The target was bacterial 6-carboxy-5,6,7,8-tetrahydropterin synthase.

Target sequence: MPQNPFICKKVSFEAGHRLPHHHSKCKNLHGHHYELEVMIGGPLSLDQQSSSYGMVADFHDLKHILKKHILEPWDHAFFVYEKDLELLNFLNSLPEHKTVVTPLPPTAEHLAQLAFNTLNQQMPQNWNLKIVRLYETPTCWAEVSNSLED

Starting nanobody, numbered sequentially: QVQLVESGGGSVQAGGSLRLSCAASGSISSFSIMAWFRQAPGKGREGVAVITSRGTTYDAVKGRFTISQDNAKNTLYLQMNSLKPEDTAMYYCAARSTDSDYYQYFNEDFYDYWGQGTQVTVSS

The predicted pose of the binder on its target:
Amino acid sequence: MPQNPFICKKVSFEAGHRLPHHHSKCKNLHGHHYELEVMIGGPLSLDQQSSSYGMVADFHDLKHILKKHILEPWDHAFFVYEKDLELLNFLNSLPEHKTVVTPLPPTAEHLAQLAFNTLNQQMPQNWNLKIVRLYETPTCWAEVSNSLED
Amino acid sequence: QVQLVESGGGSVQAGGSLRLSCAASGSISSFSIMAWFRQAPGKGREGVAVITSRGTTYDAVKGRFTISQDNAKNTLYLQMNSLKPEDTAMYYCAARSTDSDYYQYFNEDFYDYWGQGTQVTVSS
């Protein structure tokens, strides 16, 4: 019984946010260079008629999914908590502003949850999304893993 | 398959009120988000109000408009108060059936279904 392999793809984007309930400088409007790591687990495809034969997942397809469902909506966006109405009202007043509204304050943890759930919905069902890791800085990250991995 | 049909538009004097309705052919409780958009002559389409399946509402018209829904009647509403001539526009109902944990309230591409619109005209 061979070990199932996995693959990892890393992408990055720029975005702003604030954490309105914080006691620190994080309640100011600010931005990060985010890095997102996505890990897809096996098994290998055994469909000899598929272009993905012998793969966990095609990196080209993974790149496309990440571009469409994470980078395009999130790159150069501003994350706003749905109950942060002063900020939401201001952002809405800006023409053509890229605003992403979150149900909880847009912490690294919550953004990682949103990325995981979005990707899990958009990936082919035969892919096994294992980990989503979101770096807020080079040394600080949040991670969400598939609960089926226990 | 999903059809959205707006009604309740018309002409009203400035300061007046109107209530728009959007009847859905499917269950509105299955949508993750519903919204009202409007388009004035010579302008782009803009978002007006949003309601999410978690019950969060947002009114872009600074407290003058109230979005609500009645699941039993399968209908979305927009109550418009203190109407101004600048509110004159074609009003559209929109919905998203695809599940989502976050929202882009006023990105038209975020919505899957659209009605044909109902005209609102506010005279000075």

All structures and binding effects described here were predicted by computation, not measured.

## Candidate 1

With Asp99 to Ala and Tyr102 to His engineered into the binder's CDR3, the target was predicted to find it a far looser partner. No reliable pose emerged. Asp99 had only grazed target Gln121, whereas Tyr102 had packed against target Trp74, Val100 and Leu114. A more polar histidine may have suited that hydrophobic patch poorly.

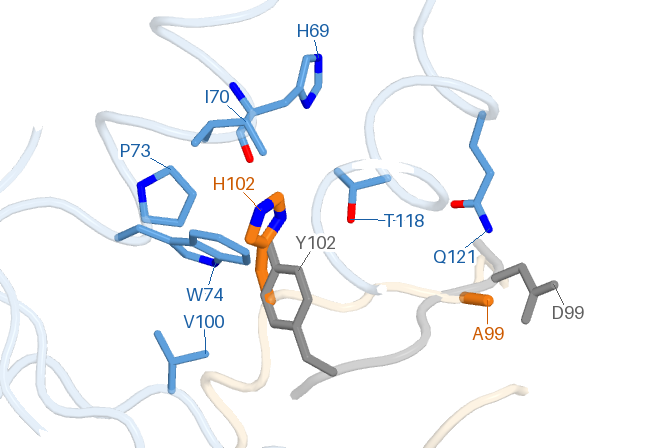
Tyr102 to His and Asp99 to Ala, overlaid on the parent's pose near target Trp74, Val100 and Gln121, with old side chains gray, new ones orange and target residues blue. Dashes in these pictures mark polar contacts in a single prediction; the text goes by what most predictions agree on, which may be fewer bonds.

## Candidate 2

For Asp101 to Asn and Tyr103 to Asp in CDR3, the prediction was much worse binding. The complex could not be modelled confidently. Asp101 had hydrogen-bonded to target Asn117, and Tyr103 had paired backbone to backbone with target Val101. Placing a charge beside that nonpolar strand residue may have been costly.

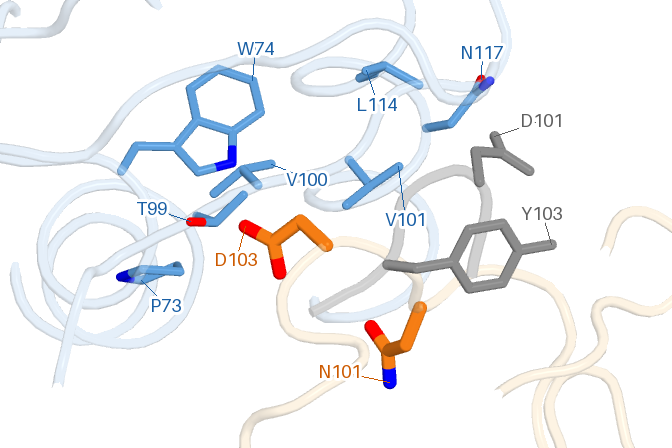
Tyr103 to Asp and Asp101 to Asn, overlaid on the parent's pose near target Val101 and Asn117.

## Candidate 3

Tyr58 to Arg in CDR2, with Gln104 to Asn in CDR3, ranked far below the parent in predicted binding. Its placement was uncertain. Gln104 had made only glancing contacts, but Tyr58 had packed on target Leu88 and hydrogen-bonded to target Asn89. Flexible, charged arginine was probably a poor substitute for that ring.

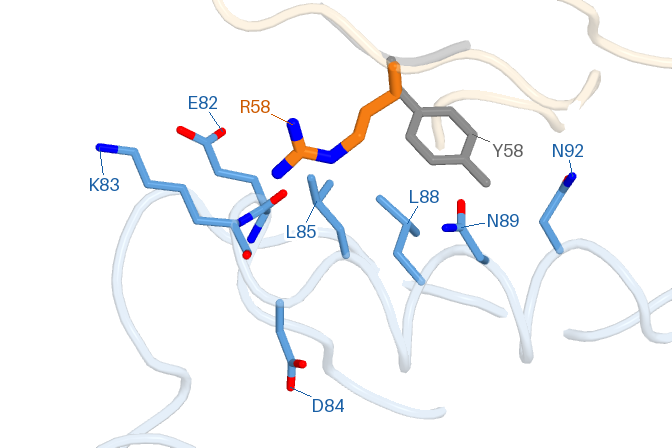
Tyr58 to Arg, overlaid on the parent's pose near target Leu88 and Asn89.

## Candidate 4

Arg54 to Tyr in CDR2 and Tyr105 to Leu in CDR3 rendered the binder much less potent at binding in the prediction. No dependable pose was found. Tyrosine could not reproduce Arg54's salt bridge to target Glu82, and leucine offered less surface than Tyr105 had laid against target Leu88 and Val101. Either loss could have been responsible.

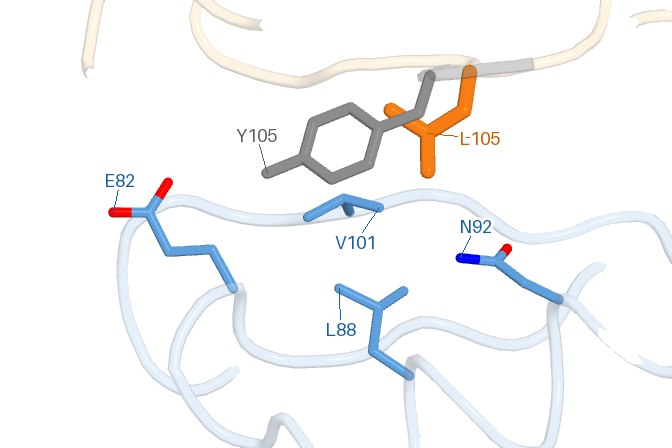
Tyr105 to Leu near target Leu88 and Val101.

## Candidate 5

Once Arg54 to Tyr was combined with Tyr102 to Arg, binding was expected to fall steeply relative to the parent. The binding geometry was unresolved. These edits removed the charge facing target Glu82 and introduced one at the hydrophobic patch around target Trp74, both plausible liabilities.

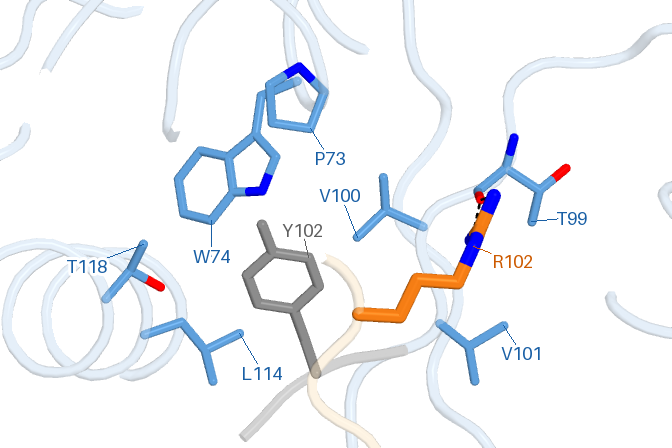
Tyr102 to Arg near target Trp74, Val100 and Leu114.

## Candidate 6

Given Tyr58 to Asn and Tyr103 to Lys, the binder was predicted to be a far looser partner. It had no trustworthy pose. Asparagine lacked the ring that had covered target Leu88, while lysine, like aspartate earlier, brought charge to the position paired with target Val101. The starting design remained the parent.

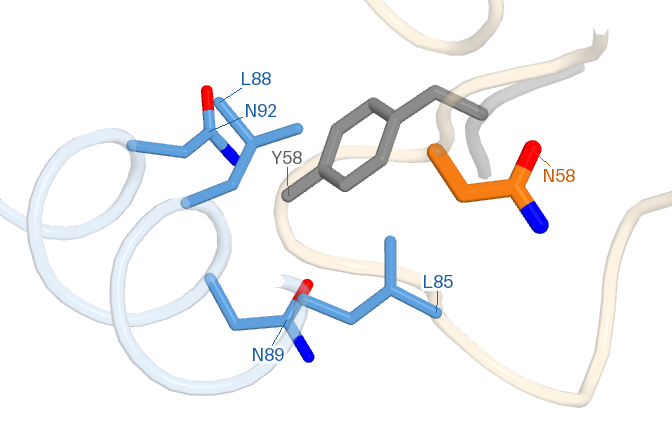
Tyr58 to Asn, overlaid on the parent's pose near target Leu88 and Asn89.

## Candidate 7

For Tyr102 to Val and Tyr103 to Phe, the prediction was better binding. Val102 retained packing on target Val100 and Leu114 and exchanged target Trp74 for Thr102. Phe103 kept the backbone bond to target Val101, although binder Asp101 lost its bond to target Asn117. The contacts did not clearly explain the gain, but both new side chains were nonpolar, which may have suited this surface. This candidate became the parent.

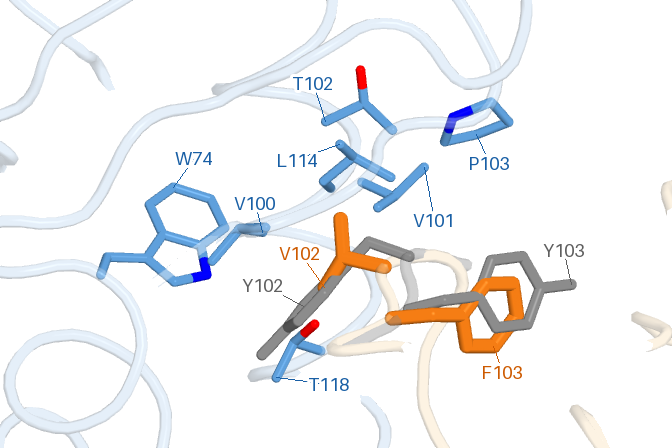
Tyr102 to Val and Tyr103 to Phe near target Val100, Val101, Thr102 and Leu114.

## Candidate 8

Asp99 to Ser and Phe110 to Trp, both in CDR3, ranked above the parent in predicted binding. Asp99 had brushed target Gln121 and Gln122, and Ser99 brushed only Gln121. Neither residue at binder position 110 made a lasting target contact. Binder Gln104 gained packing on target Val100, suggesting an indirect effect on loop shape. Both edits were carried forward.

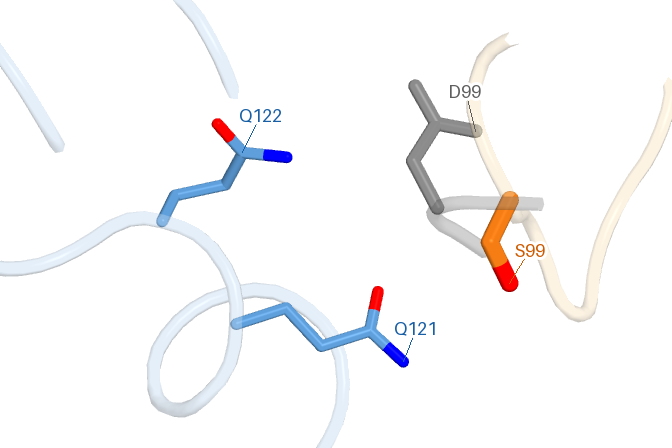
Asp99 to Ser near target Gln121 and Gln122.

## Candidate 9

Val102 to Trp and Tyr105 to Trp made the binder more potent in modelled binding. Trp102 kept target Val100 and Leu114, gave up Thr102, reached Pro73 and Trp74, and hydrogen-bonded to Thr118. Its indole apparently supplied both broad nonpolar coverage and a donor. Trp105 added target Glu82 to the packing on Leu88 and Val101.

Elsewhere, the backbone of binder framework residue Gly47 bonded to target Asn92, which binder Tyr58 released. Binder Gln104 traded packing on target Val100 for a bond to the target's Pro73 backbone, and binder Phe106 gained target Leu88. This candidate became the parent, with neither tryptophan credited alone.

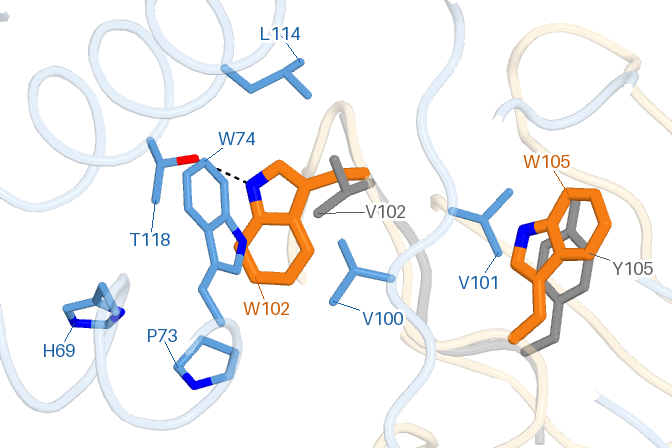
Val102 to Trp and Tyr105 to Trp, with target Pro73, Trp74, Val101 and Thr118.

## Candidate 10

With Arg54 to Lys and Phe103 to Leu in place, binding was expected to decrease. Lys54 preserved the salt bridge to target Glu82 but lost arginine's packing on target Pro103. Leu103 kept the backbone bond to target Val101, and binder Tyr58 gained packing on target Asn89. Arginine's flat guanidinium or phenylalanine's ring may therefore have contributed beyond the preserved bonds.

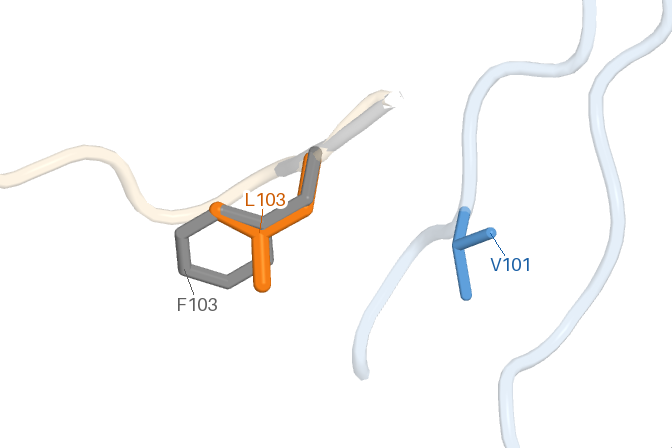
Phe103 to Leu beside target Val101.

## Candidate 11

With Ser99 to His and Asp101 to Glu built in, the target was predicted to find an essentially unchanged partner. His99 kept the parent's backbone bond to target Gln121. Glu101 retained packing on target Leu114 and the bond to Asn117, and also packed on Asn117. Binder Tyr58 gained packing on target Asn89, but the Gly47 bond and Phe106's contact with target Leu88 disappeared, perhaps offsetting the gains. The parent was retained.

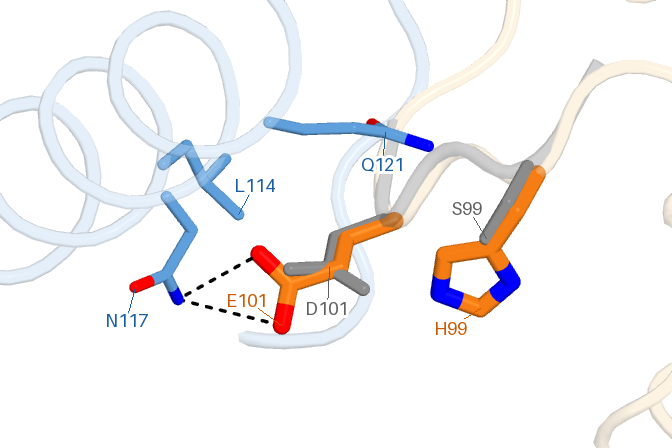
Asp101 to Glu and Ser99 to His near target Leu114, Asn117 and Gln121.

## Candidate 12

For Tyr58 to Gln and Trp102 to Gln, the predicted result was much weaker binding. No convincing pose was obtained. Glutamine could still form hydrogen bonds, but probably could not replace the aromatic surfaces lying against target Leu88 and the Trp74 patch.

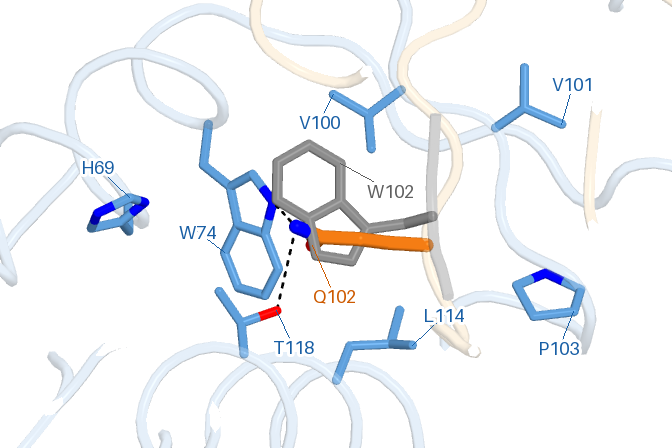
Trp102 to Gln near target Trp74, Val100, Leu114 and Thr118.

## Candidate 13

Ser99 to Arg and Phe106 to Leu, in CDR3, ranked below the parent in predicted binding. Arg99 lost the backbone bond to target Gln121 and merely grazed it. Phe106 had packed on target Leu88, Asn92 and Thr99, whereas the smaller leucine reached only Asn92, a plausible cost. Binder Tyr58 replaced Gly47 in bonding to target Asn92.

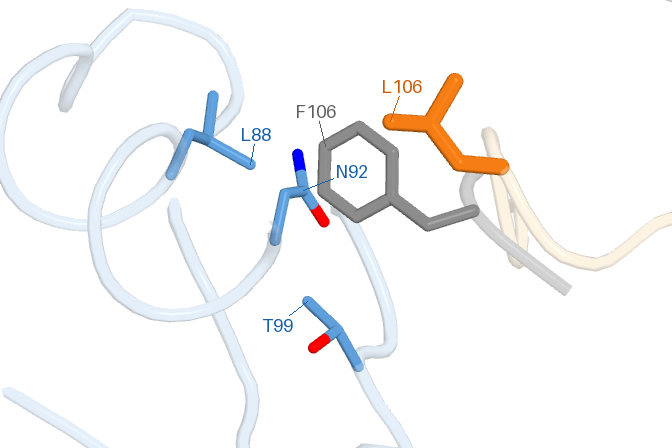
Phe106 to Leu near target Leu88, Asn92 and Thr99.

## Candidate 14

Ser99 to Thr and Phe106 to Tyr left the binder far less potent in modelled binding. Its pose was unreliable, and the parent's contacts did not explain so large an effect. A hydroxyl might have fitted poorly among target Leu88, Asn92 and Thr99, or threonine's branching might have disturbed the binder loop.

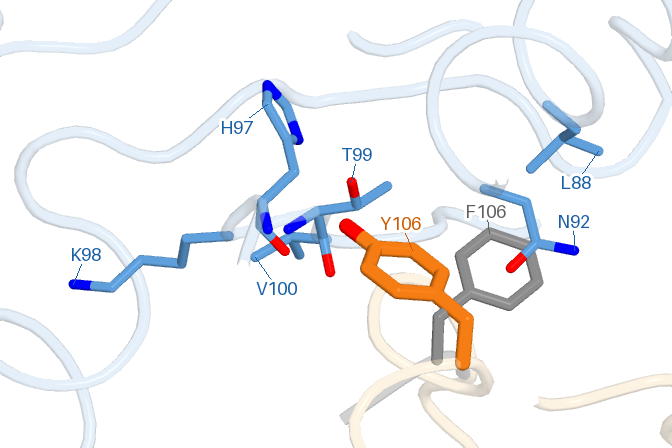
Phe106 to Tyr, overlaid on the parent's pose near target Leu88, Asn92 and Thr99.

## Candidate 15

Once Ser99 to Leu and Asp101 to Gly were introduced, binding was expected to decline. Leu99 kept the backbone bond to target Gln121. Gly101, lacking a side chain, lost the bond to target Asn117 and only skimmed target Pro103 and Leu114. The binder's Gly47 bond and Phe106's packing on target Leu88 also vanished. Lost contact or added loop flexibility could have accounted for the decline.

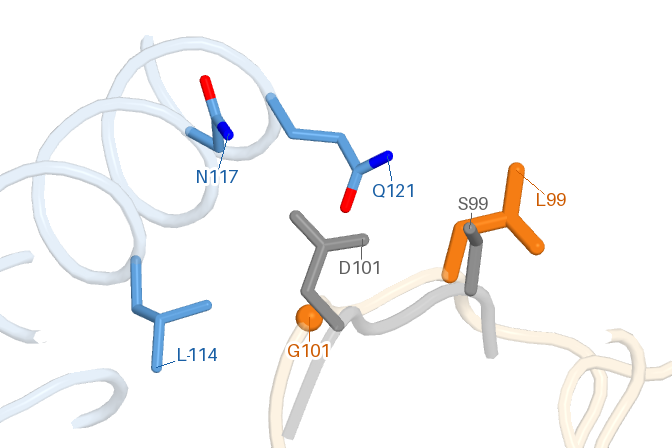
Asp101 to Gly and Ser99 to Leu near target Leu114, Asn117 and Gln121.

## What the predictions favored

Candidate 9 was the best design overall, carrying Asp99 to Ser, Tyr102 to Trp, Tyr103 to Phe, Tyr105 to Trp and Phe110 to Trp. It had a confidently modelled interface and was predicted to bind far better than the starting nanobody.

Final sequence: QVQLVESGGGSVQAGGSLRLSCAASGSISSFSIMAWFRQAPGKGREGVAVITSRGTTYDAVKGRFTISQDNAKNTLYLQMNSLKPEDTAMYYCAARSTSSDWFQWFNEDWYDYWGQGTQVTVSS

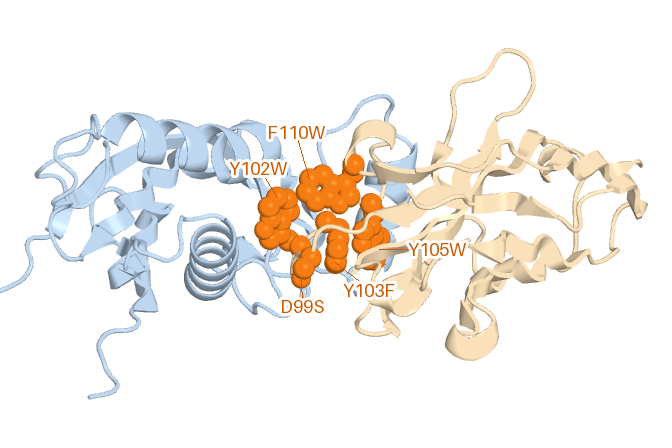
The final complex, with the target pale blue, the binder pale orange and side chains differing from the start as orange spheres.

Because edits came in pairs, individual preferences remained inferences. The predictions favored a hydrophobic CDR3 core: Trp102 on the patch formed by target Pro73, Trp74, Val100 and Leu114, Phe103 pairing backbones with target Val101, and Trp105 and Phe106 against target Leu88.

Around this core, they favored binder Arg54 and Thr56 engaging target Glu82, Tyr58 spanning target Leu88 and Asn89, and an acidic residue at binder position 101 facing target Asn117. Binder position 99 bonded to target Gln121 through its backbone and accommodated serine or histidine.

The predictions disfavored designs with charged or strongly polar residues at binder positions 102 and 103, leucine replacing the rings at 103, 105 or 106, tyrosine at 106, glycine or asparagine at 101, or any tested replacement of Arg54 or Tyr58.